# Editing a nanobody against a bacterial luciferase domain-containing protein

The target is a bacterial luciferase domain-containing protein.

Target sequence: MGDIARAIIAEVMSWPGVTSHPHRFGGVEFTLNHREIGHLHGDRLADLPFPARIRDELIASGRARPHHVLPESGWVSRWIRGPEDVALVIALFRLNYERLARIGKPHLQ

Starting nanobody, numbered sequentially along the chain: EVQLVESGGGVVQPGGSLRLSCAASGFTLSHYLMYWYRQAAGIERELIARIYGSRYIYYVDSVKGRFTISRDNSENTMYLQMNSLRAEDTGLYYCAKDSFSESSGGLVIWGQGTLVTVSS

Predicted complex (target, then binder):
Amino acid sequence: MGDIARAIIAEVMSWPGVTSHPHRFGGVEFTLNHREIGHLHGDRLADLPFPARIRDELIASGRARPHHVLPESGWVSRWIRGPEDVALVIALFRLNYERLARIGKPHLQ
Amino acid sequence: EVQLVESGGGVVQPGGSLRLSCAASGFTLSHYLMYWYRQAAGIERELIARIYGSRYIYYVDSVKGRFTISRDNSENTMYLQMNSLRAEDTGLYYCAKDSFSESSGGLVIWGQGTLVTVSS
Repeated sequence: MGDIARAIIAEVMSWPGVTSHPHRFGGVEFTLNHREIGHLHGDRLADLPFPARIRDELIASGRARPHHVLPESGWVSRWIRGPEDVALVIALFRLNYERLARIGKPHLQ
Repeated sequence: EVQLVESGGGVVQPGGSLRLSCAASGFTLSHYLMYWYRQAAGIERELIARIYGSRYIYYVDSVKGRFTISRDNSENTMYLQMNSLRAEDTGLYYCAKDSFSESSGGLVIWGQGTLVTVSS
């Protein structure tokens, strides 16, 4: 697990209610209330499930690409080119975290 | 409702300084990627800086070393300290919030802007 993945994991795991499930070979999945926020493949790729309209906006704005294997799904992929991308990836996880927090239960304050 | 209100713009001589504020309401500013953009007449809005949390700050090359983005969590306010101002810094300055609507879309919410004029 590289320095980029460690930075992202440290931030996302600090958010109330988030749990993680390590994958073999450095993959990590983040979950809130039994729903996946998204996951990392090492230091190179983040994949996140969004409703189709949000997916389309993220793709149109250049924030993410269609999922690297399932391009017609509601999933998006964000390739991580280096340390300068860390905040951009964290922001994608935060957007989905906030969406899932509103769906799952009363606002956590 | 989510609102962003910029202030602190004005007229200043080249080499001068201004501090812009972006007061946020309806959300916790530190939970989102926040931006400063500017727009000169006849040109598209240009990103100049962004901040996430306390640690992740980015500046475009044209403002690096002259501008400082920061925030005050107790005031729910983001700032842009602008030093060594130049004529090409003249424009409308906007703050923006990373966001989306589940029903209709939109990934960024904008303030109304504050005018900065750098002239002799």

All structures and binding outcomes here come from computation, not experiment.

## 1. Leucine in place of Phe100

In the starting binder, Phe100 of the CDR3 loop rests against the target's Ile54 and Leu95. Leucine brings a large predicted gain and is carried forward. It keeps both contacts and adds the target's Arg99, while binder residues Tyr32 and Tyr52 pick up the target's Arg94 and Ala87. A smaller, branched side chain may fit this hydrophobic patch better than a ring.

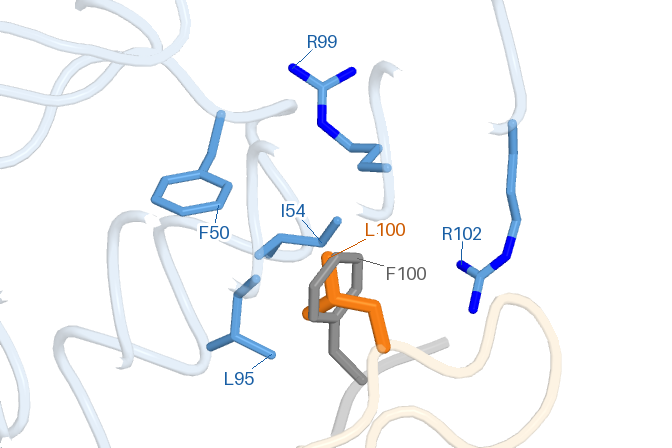
Leucine (orange) in place of Phe100 (gray), with target residues in blue, including Ile54, Leu95 and Arg99. Throughout, dashed lines are the polar contacts of just the one model drawn; a bond that most other predictions lack is treated as absent in the text.

## 2. Serine in place of Leu33

Leu33, in CDR1, lies against the target's helical Ala87 and Ala91. With serine, the variant ranks far worse than the best design so far and is dropped. No reliable binding pose emerges. Serine is probably too small and polar to cover the alanines.

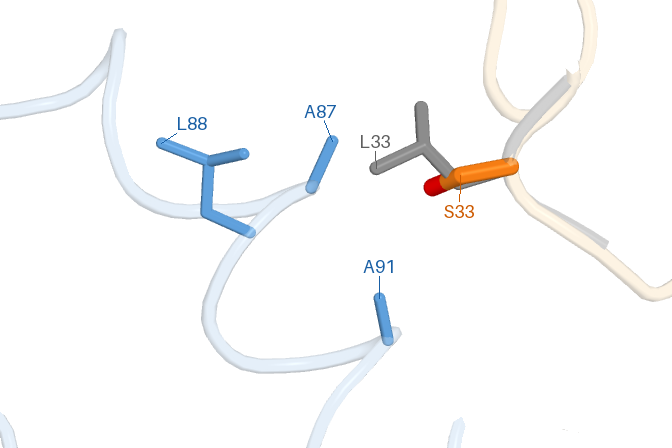
Serine in place of Leu33, overlaid on the earlier pose beside the target's Ala87, Leu88 and Ala91.

## 3. Leucine in place of Tyr35, glycine in place of Tyr52

CDR1's Tyr35 only grazes the target's Arg63, whereas CDR2's Tyr52 hydrogen-bonds to the target's Glu11 and touches its Ala87 and Ile90. Predicted binding is far weaker, so neither edit stays. The binder's placement becomes uncertain. Losing Tyr52 is the likelier cause, though the pair does not separate the effects.

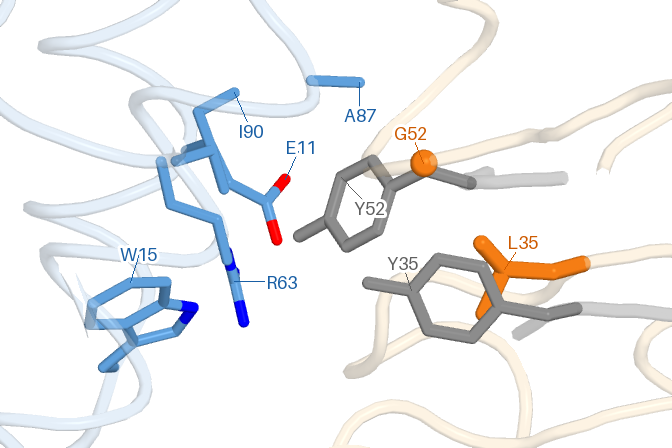
Glycine in place of Tyr52 and leucine in place of Tyr35, with the target's Glu11, Arg63, Ala87 and Ile90.

## 4. Methionine in place of Gly106

Gly106, in CDR3, just brushes the target's Glu57. Methionine ranks about the same and is not adopted. It reaches the target's Glu57, Leu58, Arg63 and Leu95, but the binder's Leu107 lets go of Glu57 and Leu58. The neighbors seem to trade contacts for no net benefit.

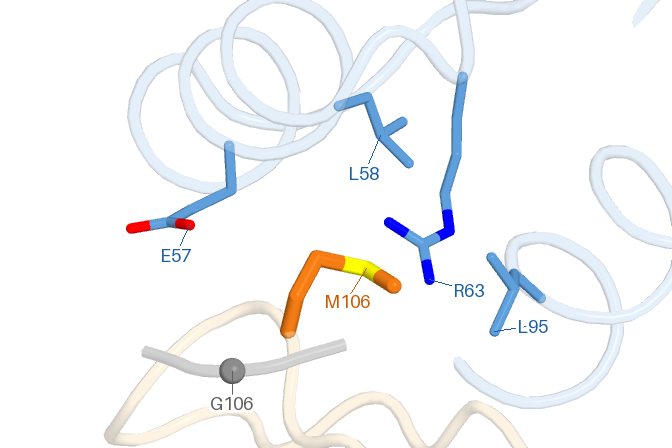
Methionine in place of Gly106, with the target's Glu57, Leu58, Arg63 and Leu95.

## 5. Histidine in place of Leu107

CDR3's Leu107 leans on Glu57 and Leu58 in a target helix. The edit causes a large predicted loss, so leucine stays. Histidine meets the target's Ser61 instead; elsewhere, the binder's Tyr56 gains the target's Ile90 and its Tyr52 leaves the target's Ala87. A polar ring probably covers Leu58 poorly.

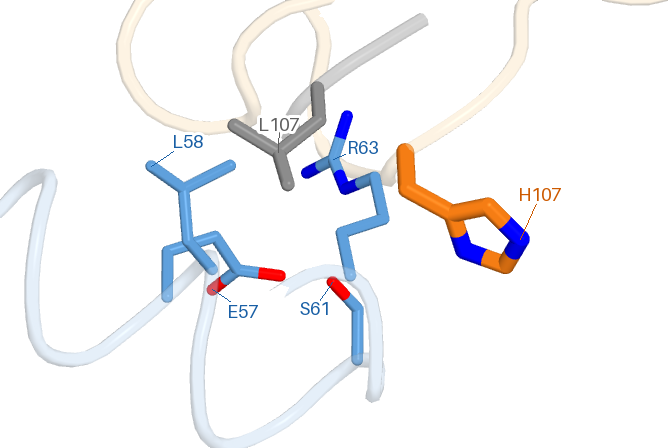
Histidine in place of Leu107, near the target's Glu57, Leu58 and Ser61.

## 6. Tyrosine in place of Arg50

Arg50, in CDR2, lies against the target's Leu88. This variant ranks worse and is set aside. Tyrosine keeps that contact and hydrogen-bonds to the backbone of the target's Glu84, while the binder's Tyr52 slips off the target's Ala87. These contacts do not clearly explain the loss.

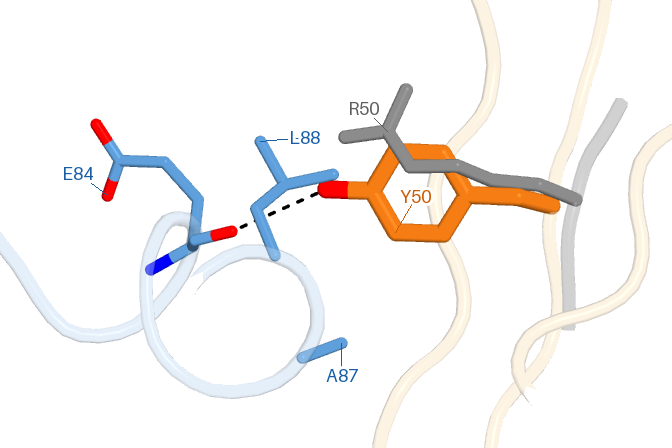
Tyrosine in place of Arg50, with the target's Glu84, Ala87 and Leu88.

## 7. Tyrosine in place of Leu33

The binder's Leu33 covers the target's Ala87 and Ala91. Tyrosine makes predicted binding far weaker and is rejected. The complex has no dependable arrangement, perhaps because a long ring with a polar tip crowds the helix.

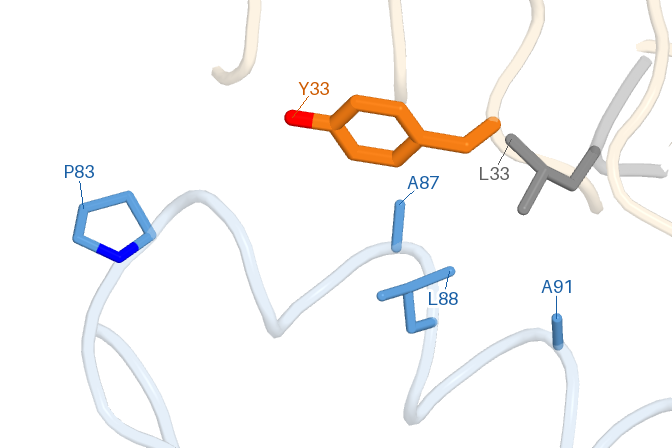
Tyrosine in place of Leu33, beside the target's Pro83, Ala87, Leu88 and Ala91.

## 8. Aspartate in place of Tyr52

The binder's Tyr52 spans the target's Glu11, Ala87 and Ile90, hydrogen-bonding to the glutamate. The result is a large predicted loss, and tyrosine remains. The variant cannot be placed with confidence. Aspartate gives up the ring and would bring negative charge near Glu11, both plausible costs.

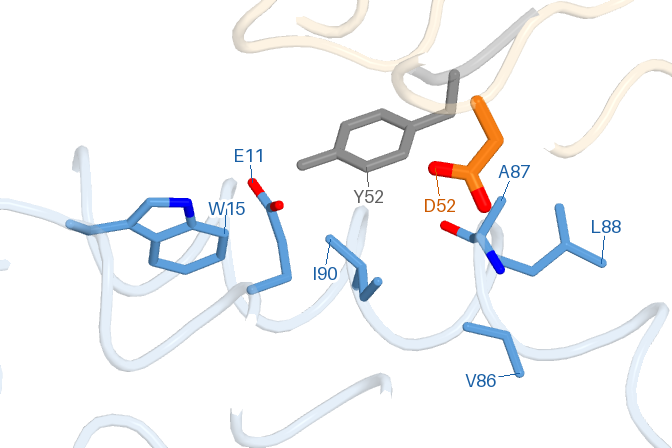
Aspartate in place of Tyr52, overlaid on the earlier pose with the target's Glu11, Ala87 and Ile90.

## 9. Glycine in place of Arg50, arginine in place of Leu107

The binder's Arg50 touches the target's Leu88, and its Leu107 touches the target's Glu57 and Leu58. Together the edits rank far worse and are discarded. No trustworthy pose results. Either could remove useful packing, so this variant alone cannot assign blame.

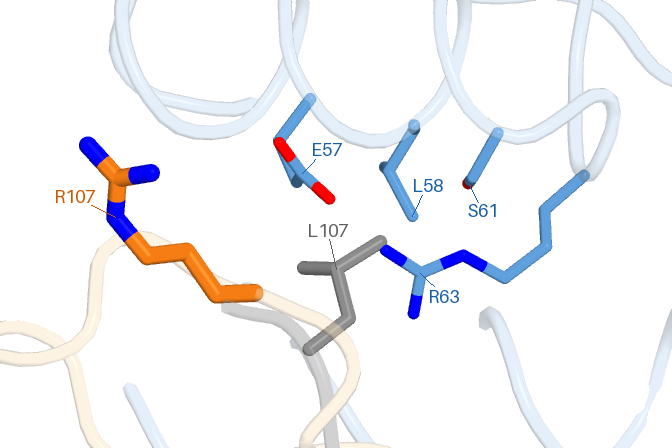
Arginine in place of Leu107, with the target's Glu57, Leu58, Ser61 and Arg63.

## 10. Asparagine in place of Leu100

The binder's Leu100 sits among the target's Ile54, Leu95 and Arg99. Predicted binding is far weaker with asparagine, so leucine is retained. The pose is left unresolved. Since the two side chains are similar in size, hydrophobicity appears to matter here as well as fit.

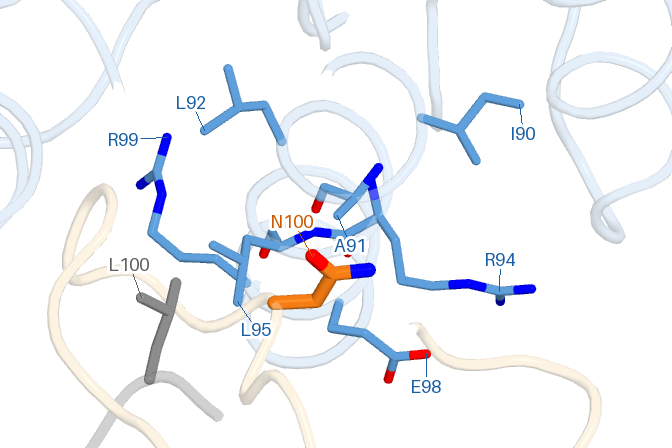
Asparagine in place of Leu100, overlaid on the earlier pose near the target's Arg94, Leu95 and Arg99.

## 11. Arginine in place of Leu107

This time the binder's Leu107, which contacts the target's Glu57 and Leu58, is edited alone. A large predicted loss rules the variant out. It has no reliable pose even with the binder's Arg50 intact. Arginine could in principle pair with Glu57, but as with histidine, losing nonpolar packing seems to matter more.

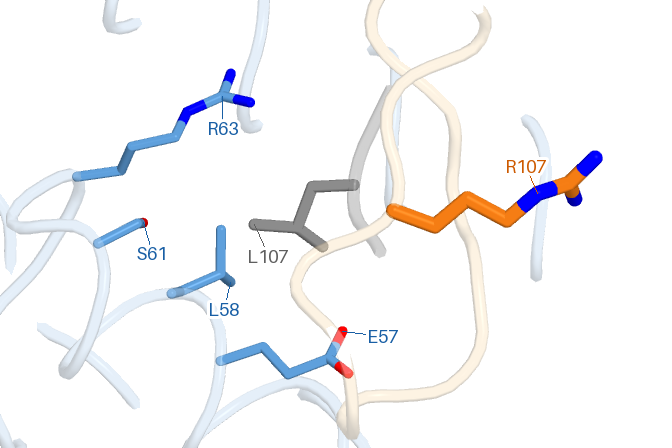
Arginine in place of Leu107, overlaid on the earlier pose with the target's Glu57, Leu58 and Arg63.

## 12. Arginine in place of Gly106

The binder's Gly106 makes only glancing contact with the target's Glu57. The ranking is essentially unchanged, and glycine stays. Arginine finds no lasting partner, although the binder's Glu102 now touches the target's Arg99 and its Ser103 forms a backbone hydrogen bond with the target's Arg53. Position 106 appears tolerant of long side chains.

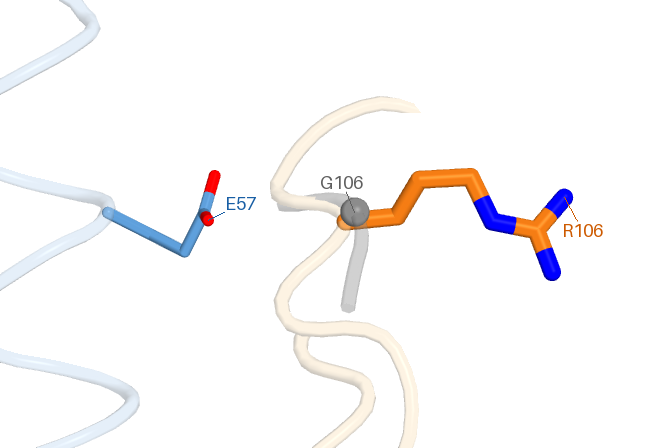
Arginine in place of Gly106, beside the target's Glu57.

## 13. Serine in place of Asp98

CDR3's Asp98 forms a salt bridge with the target's Arg63 and touches its Leu95. Serine ranks far worse and is not kept. No convincing complex forms, probably because a short, neutral side chain cannot replace the charge pair.

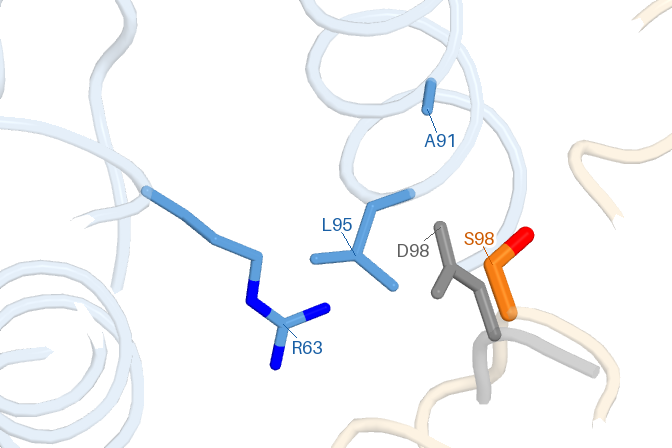
Serine in place of Asp98, with the target's Arg63, Ala91 and Leu95.

## 14. Phenylalanine in place of Leu33

The binder's Leu33 rests on the target's Ala87 and Ala91. Phenylalanine gives a large predicted loss, leaving leucine in place. The ring keeps both alanines and adds the target's Ile90, and binder residues Tyr52 and Tyr56 also gain contacts. However, the binder's Tyr32 loses the target's Arg94 and Glu98, and its Arg50 loses the target's Leu88. Extra bulk may shift the binder off these partners.

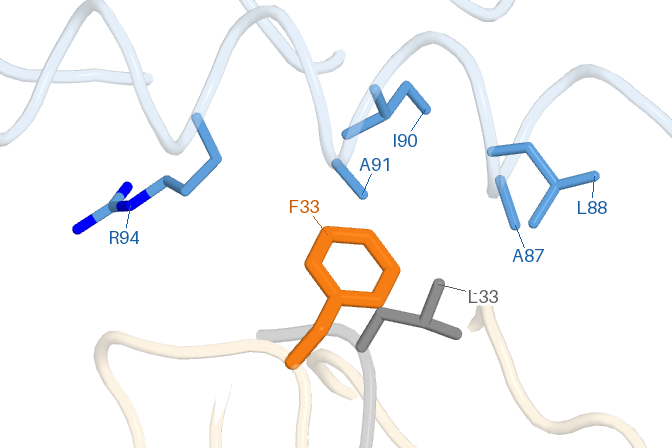
Phenylalanine in place of Leu33, with the target's Ala87, Ile90 and Ala91.

## 15. Alanine in place of Glu102

CDR3's Glu102 has no consistent contact with the target. The variant ranks better and becomes the best design so far. Alanine has no steady partner either, but the binder's Leu100 gains the target's Glu98 and Arg102, and its Leu107 gains the target's Ile54. The benefit looks indirect, perhaps arising from how the loop settles.

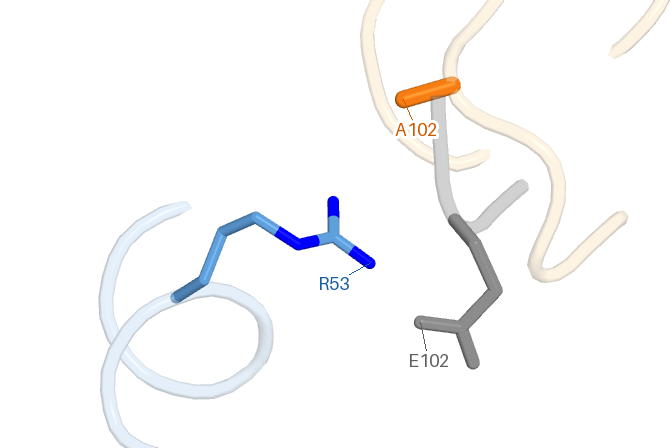
Alanine in place of Glu102 near the target's Arg53, with the old binder overlaid on the new pose.

## 16. Tyrosines in place of Ser99 and Val108

In CDR3, Ser99 skims the target's Leu95 and Val108 has no stable target contact. Predicted binding is stronger, and both edits are carried forward. The new Tyr108 hydrogen-bonds to the target's Arg63, while Tyr99 still hardly reaches Leu95. The binder's Leu100 gives up the target's Glu98, Arg99 and Arg102. The hydrogen bond may help, but neither edit is tested alone.

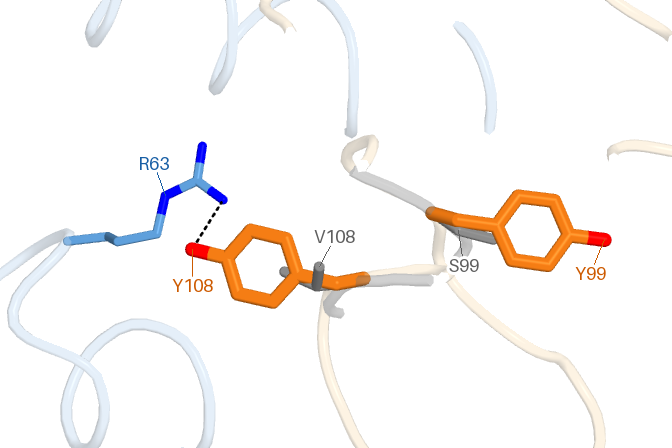
Tyrosines in place of Ser99 and Val108, with the target's Arg63.

## 17. Aspartate in place of Ser101

CDR3's Ser101 lightly touches the target's Arg53. Aspartate ranks worse than the best design so far and is dropped. It still only grazes Arg53, forming no salt bridge, and the binder's Gly106 loses a backbone hydrogen bond to the target's Glu57. The added charge may unsettle the loop.

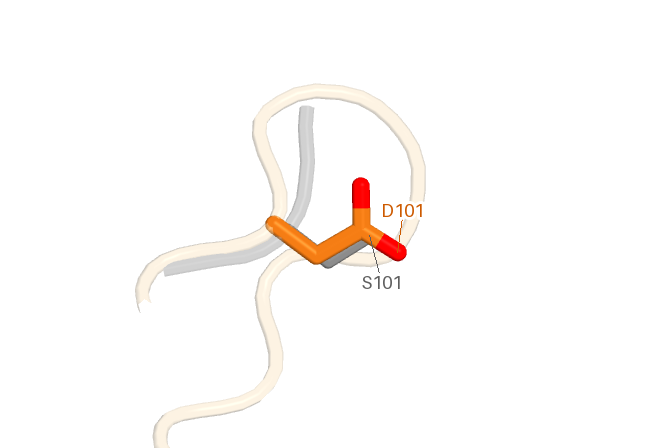
Aspartate in place of Ser101, with no target residue close enough to show.

## What the predictions favor

The best design overall ranks far better than the start. It carries leucine in place of Phe100, alanine in place of Glu102, and tyrosines in place of Ser99 and Val108.

Final sequence: EVQLVESGGGVVQPGGSLRLSCAASGFTLSHYLMYWYRQAAGIERELIARIYGSRYIYYVDSVKGRFTISRDNSENTMYLQMNSLRAEDTGLYYCAKDYLSASSGGLYIWGQGTLVTVSS

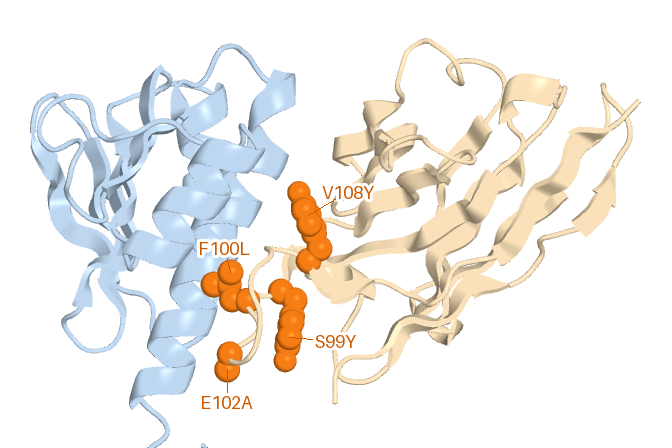
The final complex, with the target pale blue, the binder pale orange and the edited side chains as orange spheres.

The predictions favor medium-sized hydrophobic side chains at three binder positions: Leu33 on the target's Ala87, Leu88 and Ala91; Leu100 on its Ile54 and Leu95; and Leu107 on its Glu57 and Leu58. Leucine outranks every alternative tried at each.

They also favor two polar anchors, the binder's aromatic Tyr52 bonding to the target's Glu11 and the binder's acidic Asp98 pairing with the target's Arg63. Around these, binder residues His31 and Tyr32 engage the target's Arg94 and Glu98, while the binder's Arg50 and Tyr56 cover the target's Val86 to Leu88. In CDR3, alanine at 102 and the tyrosine pair at 99 and 108 add predicted gains, and position 106 is permissive.

For stronger predicted binding, avoid polar or aromatic replacements for the three leucines, the loss of either anchor, tyrosine at binder position 50 and aspartate at 101. Extra contacts are no guarantee of a better ranking, especially when they cost existing ones.